# Mutating a minibinder against a bacterial DUF3806 domain-containing protein

Target, a bacterial DUF3806 domain-containing protein: MVADAKTSAAWIAEALTQSGYKADFSMASLTEIDRFFDEQSANGRAIPSGLLGEQLGSRLFAIGSYVGETLLRHRTGAWVGDDADPQGEINISIRFQKGDTIWPVQRVMRRYQNGREDGLAAYGAAVVSGELG

Starting minibinder: MEALELARALIAQHSDEEAEEIMAILRRYVRGEAPLDLTFDGRPVERTPAEADFVVEIVKYLLDKRRAARQ

Computed backbone of the complex, before any changes:
Amino acid sequence: MVADAKTSAAWIAEALTQSGYKADFSMASLTEIDRFFDEQSANGRAIPSGLLGEQLGSRLFAIGSYVGETLLRHRTGAWVGDDADPQGEINISIRFQKGDTIWPVQRVMRRYQNGREDGLAAYGAAVVSGELG
Amino acid sequence: MEALELARALIAQHSDEEAEEIMAILRRYVRGEAPLDLTFDGRPVERTPAEADFVVEIVKYLLDKRRAARQ
Repeated sequence: MVADAKTSAAWIAEALTQSGYKADFSMASLTEIDRFFDEQSANGRAIPSGLLGEQLGSRLFAIGSYVGETLLRHRTGAWVGDDADPQGEINISIRFQKGDTIWPVQRVMRRYQNGREDGLAAYGAAVVSGELG
Repeated sequence: MEALELARALIAQHSDEEAEEIMAILRRYVRGEAPLDLTFDGRPVERTPAEADFVVEIVKYLLDKRRAARQ
């Protein structure tokens, strides 16, 4: 599960970059991910011929893993997963050294569903500053 | 209940065959072909077509993972 998150993050970063969304694991790249969602979805729905038009669940997992890997490069922590959990890909979390926990895959799914009120650039800034936990 | 939590609960409480039927009900509703005729925990499910579409996609994703784990 943790290895799958790291592998998926690397895969989607390459795919996003090739599609014109610079996914270089920088904090600034989270603005690129918000732009991706603005251009590839609207009102909780994927644009039919767009990059979220197929395999939505897998692609949201991969983007959530990318967000998580980005945050781990900027704040000390580790992935926490349970291979026995049948919903483990949705429930995978990051525990930071301070002891707080986040669920980046679930946040990305909410970004897709709810739009900019669950934006990822602001989320990432708050997580790295320690403001969320 | 958030749409994500509904999707997680639907897959967790139903067999593969039941989950397929639930997805079919939701898809007909999303396409405007039928009303949303679905209950959960004894209550009618009330969702917008966009929320129902999201629920279908998450149930499908989790069902595919569950099937792969059994192979």

All structures and effects on binding below were computed, and none was tested at the bench.

## 1. L4P and R8H

The L4P/R8H design was predicted to bind far less strongly than its parent, the starting sequence. In the parent's first helix, L4 rested against target Q106 and M109, while R8 hydrogen-bonded to target Q87 and N91. The mutant could not be placed reliably on the target. Proline may have distorted the helix, and histidine lacks arginine's reach, so either mutation could have contributed.

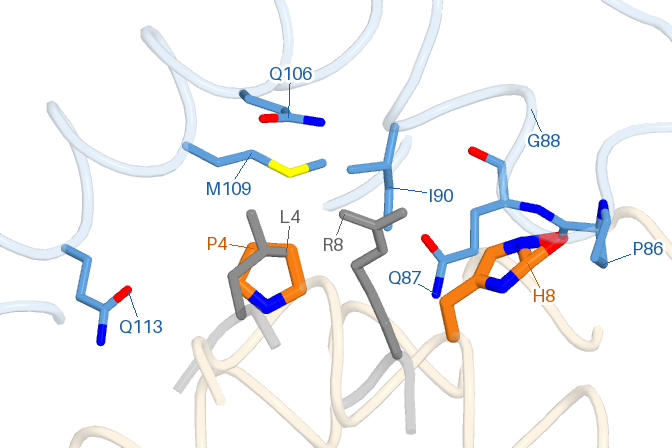
L4P and R8H near target Q87, I90, Q106 and M109, with old side chains in gray, new ones in orange and target residues in blue. These views use one predicted model apiece and draw its polar contacts as dashes; the text counts only contacts that most of the models share.

## 2. L4V and F54N

Bottom line on L4V with F54N: much poorer predicted binding. Binder L4 had contacted target Q106 and M109, and F54, in helix 3, had lain against target Y112 and Q113. No trustworthy bound arrangement emerged. Shortening one hydrophobic side chain while making the other small and polar plausibly took away too much packing.

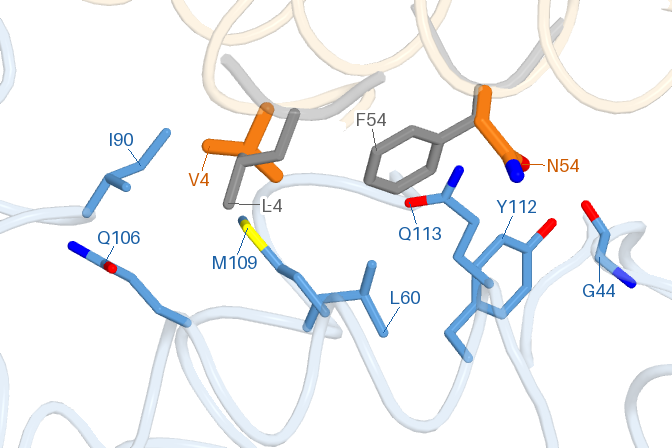
L4V and F54N laid onto the parent's pose, near target Q106, M109, Y112 and Q113.

## 3. R8S and A12S

By the model's reckoning, R8S/A12S was about as good a binder as the parent, which was retained. Both sites lay in helix 1. S8 gave up arginine's hydrogen bonds and only grazed target Q87 and I90, while S12, like the alanine before it, hardly reached Q87. Binder L4 gained contact with target I90, but Y61 and K65 lost their polar bonds to target E89. Apparently R8's hydrogen bonds were dispensable in this setting.

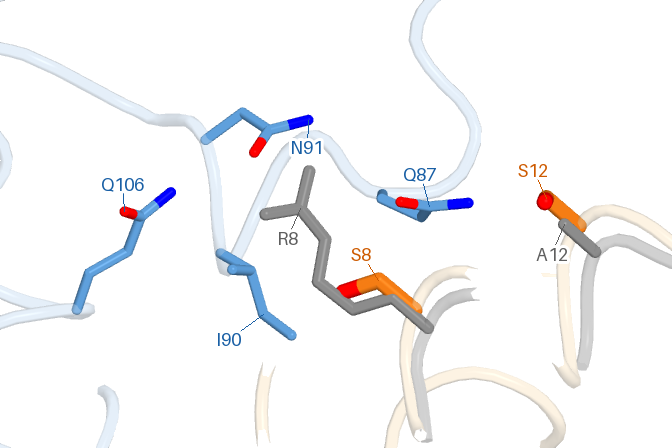
R8S and A12S beside target Q87, I90 and N91.

## 4. R8M and V30L

The R8M/V30L design was predicted to bind more strongly, and it became the parent. M8 kept the backbone hydrogen bond to target Q87 and the packing against Q87 and I90, without arginine's side-chain hydrogen bonds. Binder L4 picked up target I90, and Y61 lost its hydrogen bond to target E89. Position 30, in helix 2, only brushed target R45 with either side chain. A flexible, nonpolar methionine may have suited the surface around I90, though it was not tested alone.

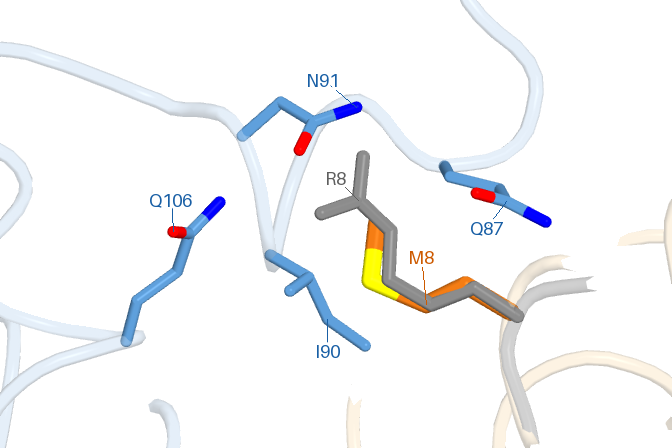
R8M beside target Q87, I90, N91 and Q106.

## 5. M8E and E57A

For M8E with E57A, the bottom line was poorer predicted binding. E8 still engaged target Q87 but no longer packed against I90. In helix 3, A57 kept glutamate's contact with target L56, and binder Y61 gained packing against target F61 and a hydrogen bond to E89. A carboxylate may have been a poor neighbor for the nonpolar I90, or alanine may have covered L56 less well.

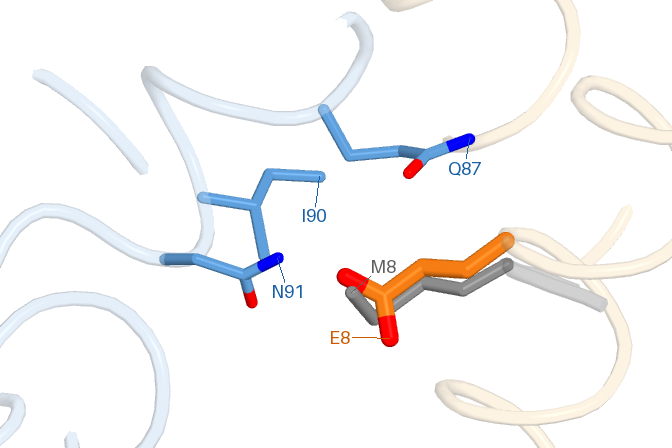
M8E near target Q87, I90 and N91.

## 6. F54L and E57K

The model rated F54L/E57K a far weaker binder than the parent. On helix 3, F54 had nestled against target M109, Y112 and Q113, and E57 against target L56. The mutant had no dependable pose from which to read new contacts. Losing the broad aromatic face was one plausible cause, but the charge reversal could not be separated from it.

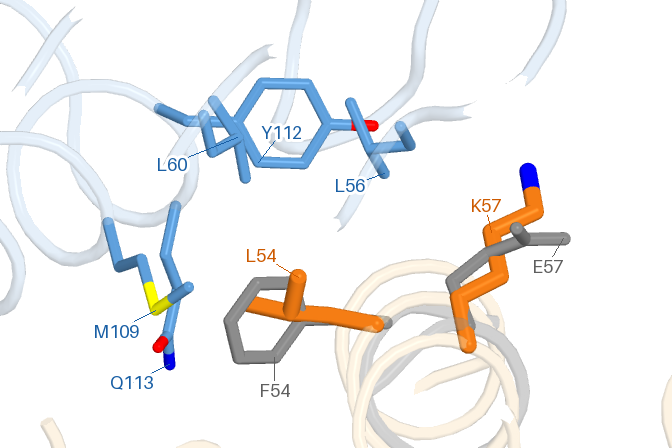
F54L and E57K with target L56, M109, Y112 and Q113.

## 7. L4F and F54L

The L4F/F54L design was expected to bind much less strongly. F4 kept target Q106 and M109 but traded I90 for R110, while L54 kept target Y112 and Q113 but lost M109. New contacts from binder I11 to target Q87 and from binder Y61 to target E89 did not compensate. Since the swap left the overall composition unchanged, it suggested that side-chain shape mattered around M109 as well as hydrophobicity.

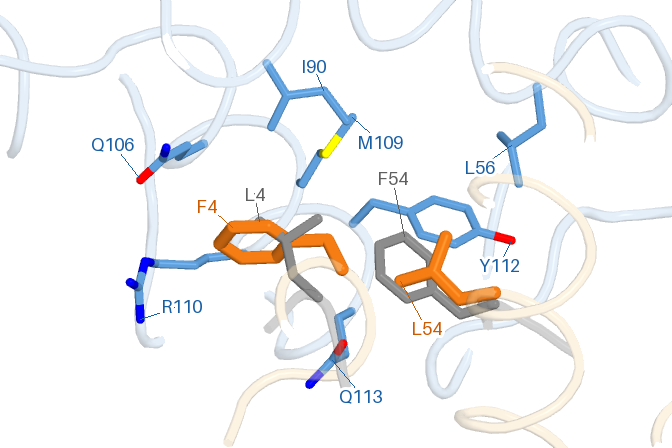
L4F and F54L among target I90, M109, R110, Y112 and Q113.

## 8. E2L and E57I

Bottom line on E2L with E57I: a large drop in computed binding. E2, in the binder's N-terminal loop, had formed a salt bridge with target R110, and E57 had leaned on target L56. The mutant's placement was too uncertain to interpret. Leucine cannot form that bridge, and beta-branched isoleucine can fit awkwardly in a helix, so both were suspects.

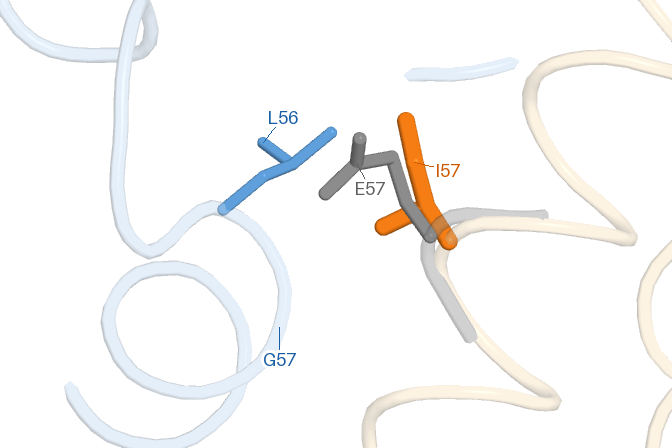
E57I next to target L56 and G57.

## 9. L30V and R47M

By the model's reckoning, L30V/R47M was a weaker binder than the parent. Position 30 stayed in marginal contact with target R45, and binder loop position 47 had no consistent target partner before or after. Elsewhere, binder P49 gained a backbone hydrogen bond to target R45, and L62 lost contact with target Q87. These contacts did not clearly explain the decline.

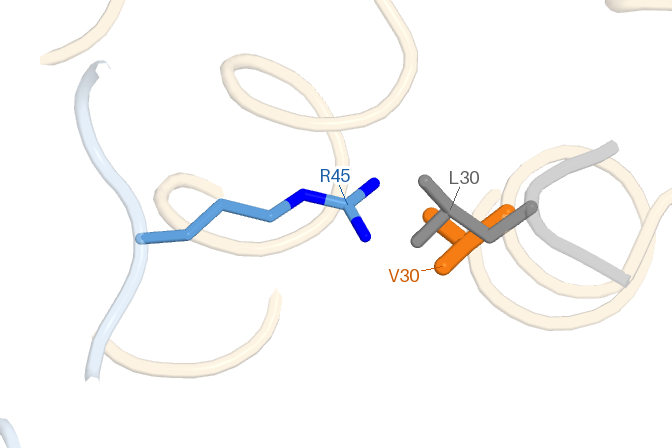
L30V near target R45.

## 10. E2D

The E2D design was predicted to bind more strongly and was carried forward as the parent. D2 preserved the loop's salt bridge with target R110, and binder E5, in helix 1, now formed one with R110 too. As the only mutation, E2D could take the credit. The shorter side chain may have let both carboxylates gather around the same arginine.

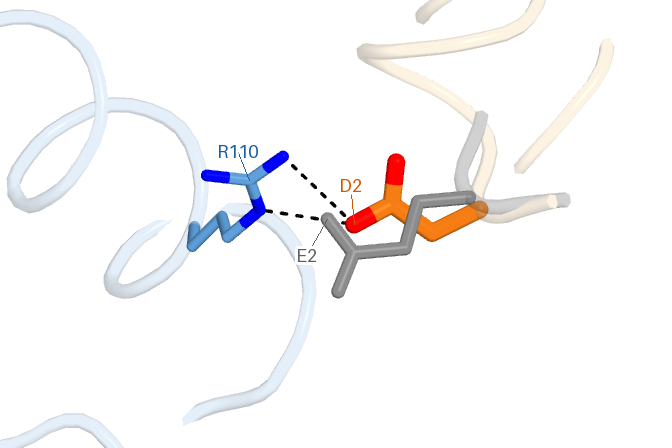
E2D beside target R110.

## 11. M8S and A50L

The verdict on M8S with A50L was much poorer predicted binding. S8 added a hydrogen bond to target Q87 but lost I90. In helix 3, L50 contacted target R45 as alanine had, yet binder D53 stopped packing against R45, and L62 came away from target Q87. Serine at position 8 had been tolerated in design 3, which cast suspicion on the bulkier residue at 50, although this time serine replaced a possibly useful methionine.

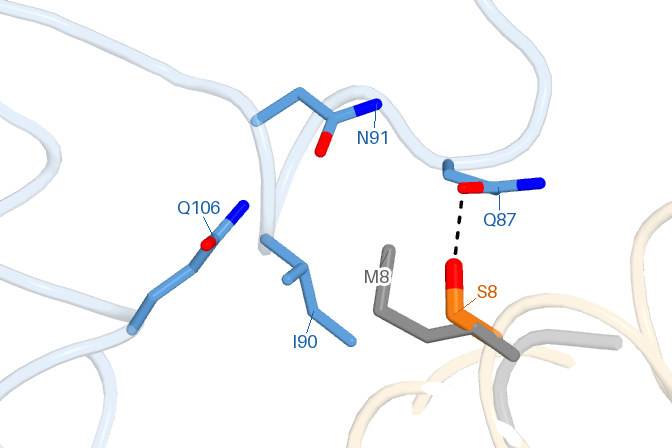
M8S with target Q87, I90, N91 and Q106.

## 12. L30V and E57R

The model judged L30V/E57R a stronger binder than the parent, which it replaced. R57 kept the packing against target L56 and added hydrogen bonds to the backbone of target L52 and G53. Arginine suits such a site because its stalk can cover a leucine while its tip donates to backbone carbonyls. V30, like L30, only skimmed target R45 and had been part of a weaker design earlier, so E57R was the likelier cause, though it was not isolated.

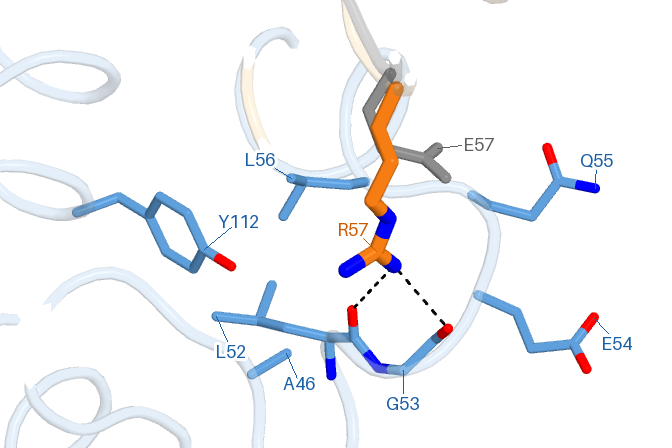
E57R alongside target L52, G53 and L56.

## 13. I58V and K65E

The I58V/K65E design was predicted to bind far less strongly. Both mutations fell in helix 3. I58 had packed against target M109, whereas the smaller V58 managed only a glancing touch on target I90. K65 had formed a salt bridge with target E89, and E65 put a negative charge beside that glutamate instead. Repulsion and lost packing could both have contributed.

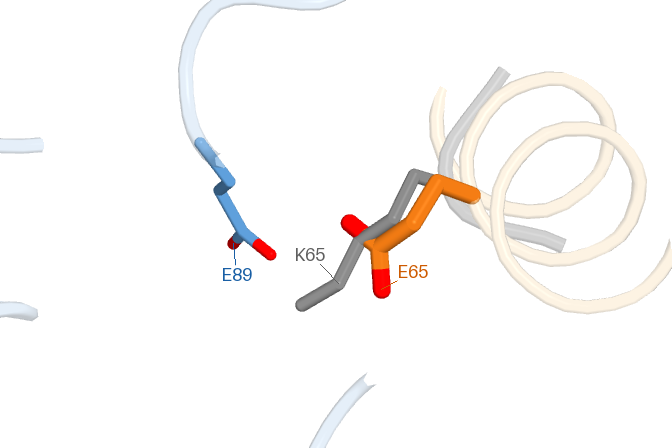
K65E next to target E89.

## 14. E5I and K65E

Bottom line on E5I with K65E: much poorer modeled binding. In the parent, binder E5 had paired with target R110, and binder K65 with target E89. No convincing complex was found for the mutant. Neither replacement could sustain its salt bridge, and a second large drop involving K65E suggested that an acid was unwelcome there, although it never appeared alone.

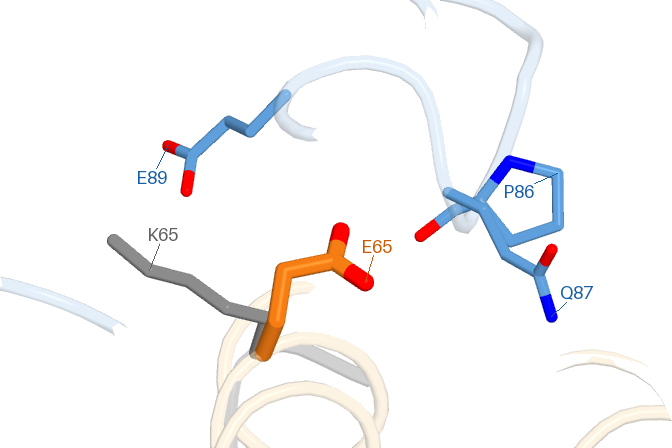
K65E laid onto the parent's pose, near target P86, Q87 and E89.

## 15. A50M

By the model's reckoning, A50M was a far weaker binder than the parent. A50 had sat against target R45, whereas M50 contacted target N43, and binder D53 lost both its packing and its salt bridge with R45. Binder P49 gained a backbone hydrogen bond to R45 and L4 reached target R110, without offsetting the loss. Together with A50L, this suggested that a large side chain at 50 disturbed the fit between D53 and R45.

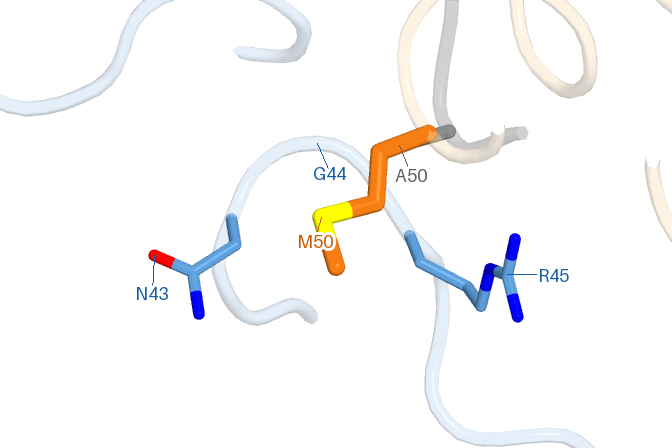
A50M beside target N43, G44 and R45.

## 16. R57Y

The R57Y design was expected to bind much less strongly, so the parent stayed. Y57 still lay against target L56, but the hydrogen bonds to the backbone of target L52 and G53 disappeared. As with A50M, binder D53 lost its hold on target R45, while binder P49 gained R45 and L4 gained target R110. Covering L56 seemed insufficient to match arginine, whose polar tip tyrosine could not mimic.

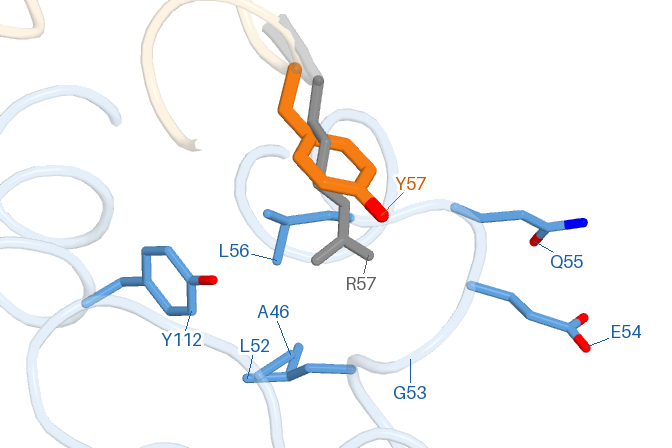
R57Y alongside target L52, G53 and L56.

## The best design and what this target wants

Design 12 was the best overall, with a confidently modeled interface and far better predicted binding than the start. It carried E2D, R8M and E57R, with position 30 back at its original valine.

Final sequence: MDALELAMALIAQHSDEEAEEIMAILRRYVRGEAPLDLTFDGRPVERTPAEADFVVRIVKYLLDKRRAARQ

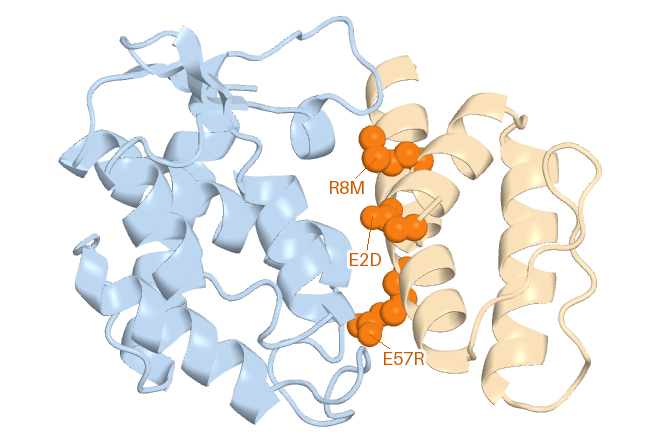
The whole final complex, with the target in pale blue, the binder in pale orange and side chains that differ from the start as orange spheres.

The predictions favored a closely fitted nonpolar center built from binder helices 1 and 3. L4 met target I90, Q106 and M109, F54 met target Y112 and Q113, and I58 met target M109. Binder M8 and L62 covered target Q87 and I90. Leucine at 4, an aromatic ring at 54, isoleucine at 58 and methionine at 8 looked preferable, though all that evidence came from paired mutations. Binder Y61 lay over target G57 and S58 and hydrogen-bonded to E89, but like L62 it was never varied.

Around that center, the predictions favored matched polar partners: binder D2 and E5 for target R110, binder D53 for target R45, binder K65 for target E89, and binder R57 for the target backbone at L52 and G53. Single mutations gave the clearest guidance, favoring aspartate over glutamate at 2, alanine over methionine at 50, and arginine over tyrosine at 57. The modeled results argued against bulk at 50 and, less directly, against proline in helix 1, smaller side chains at 54 or 58, hydrophobic replacements for the acids facing target R110, and a negative charge beside target E89.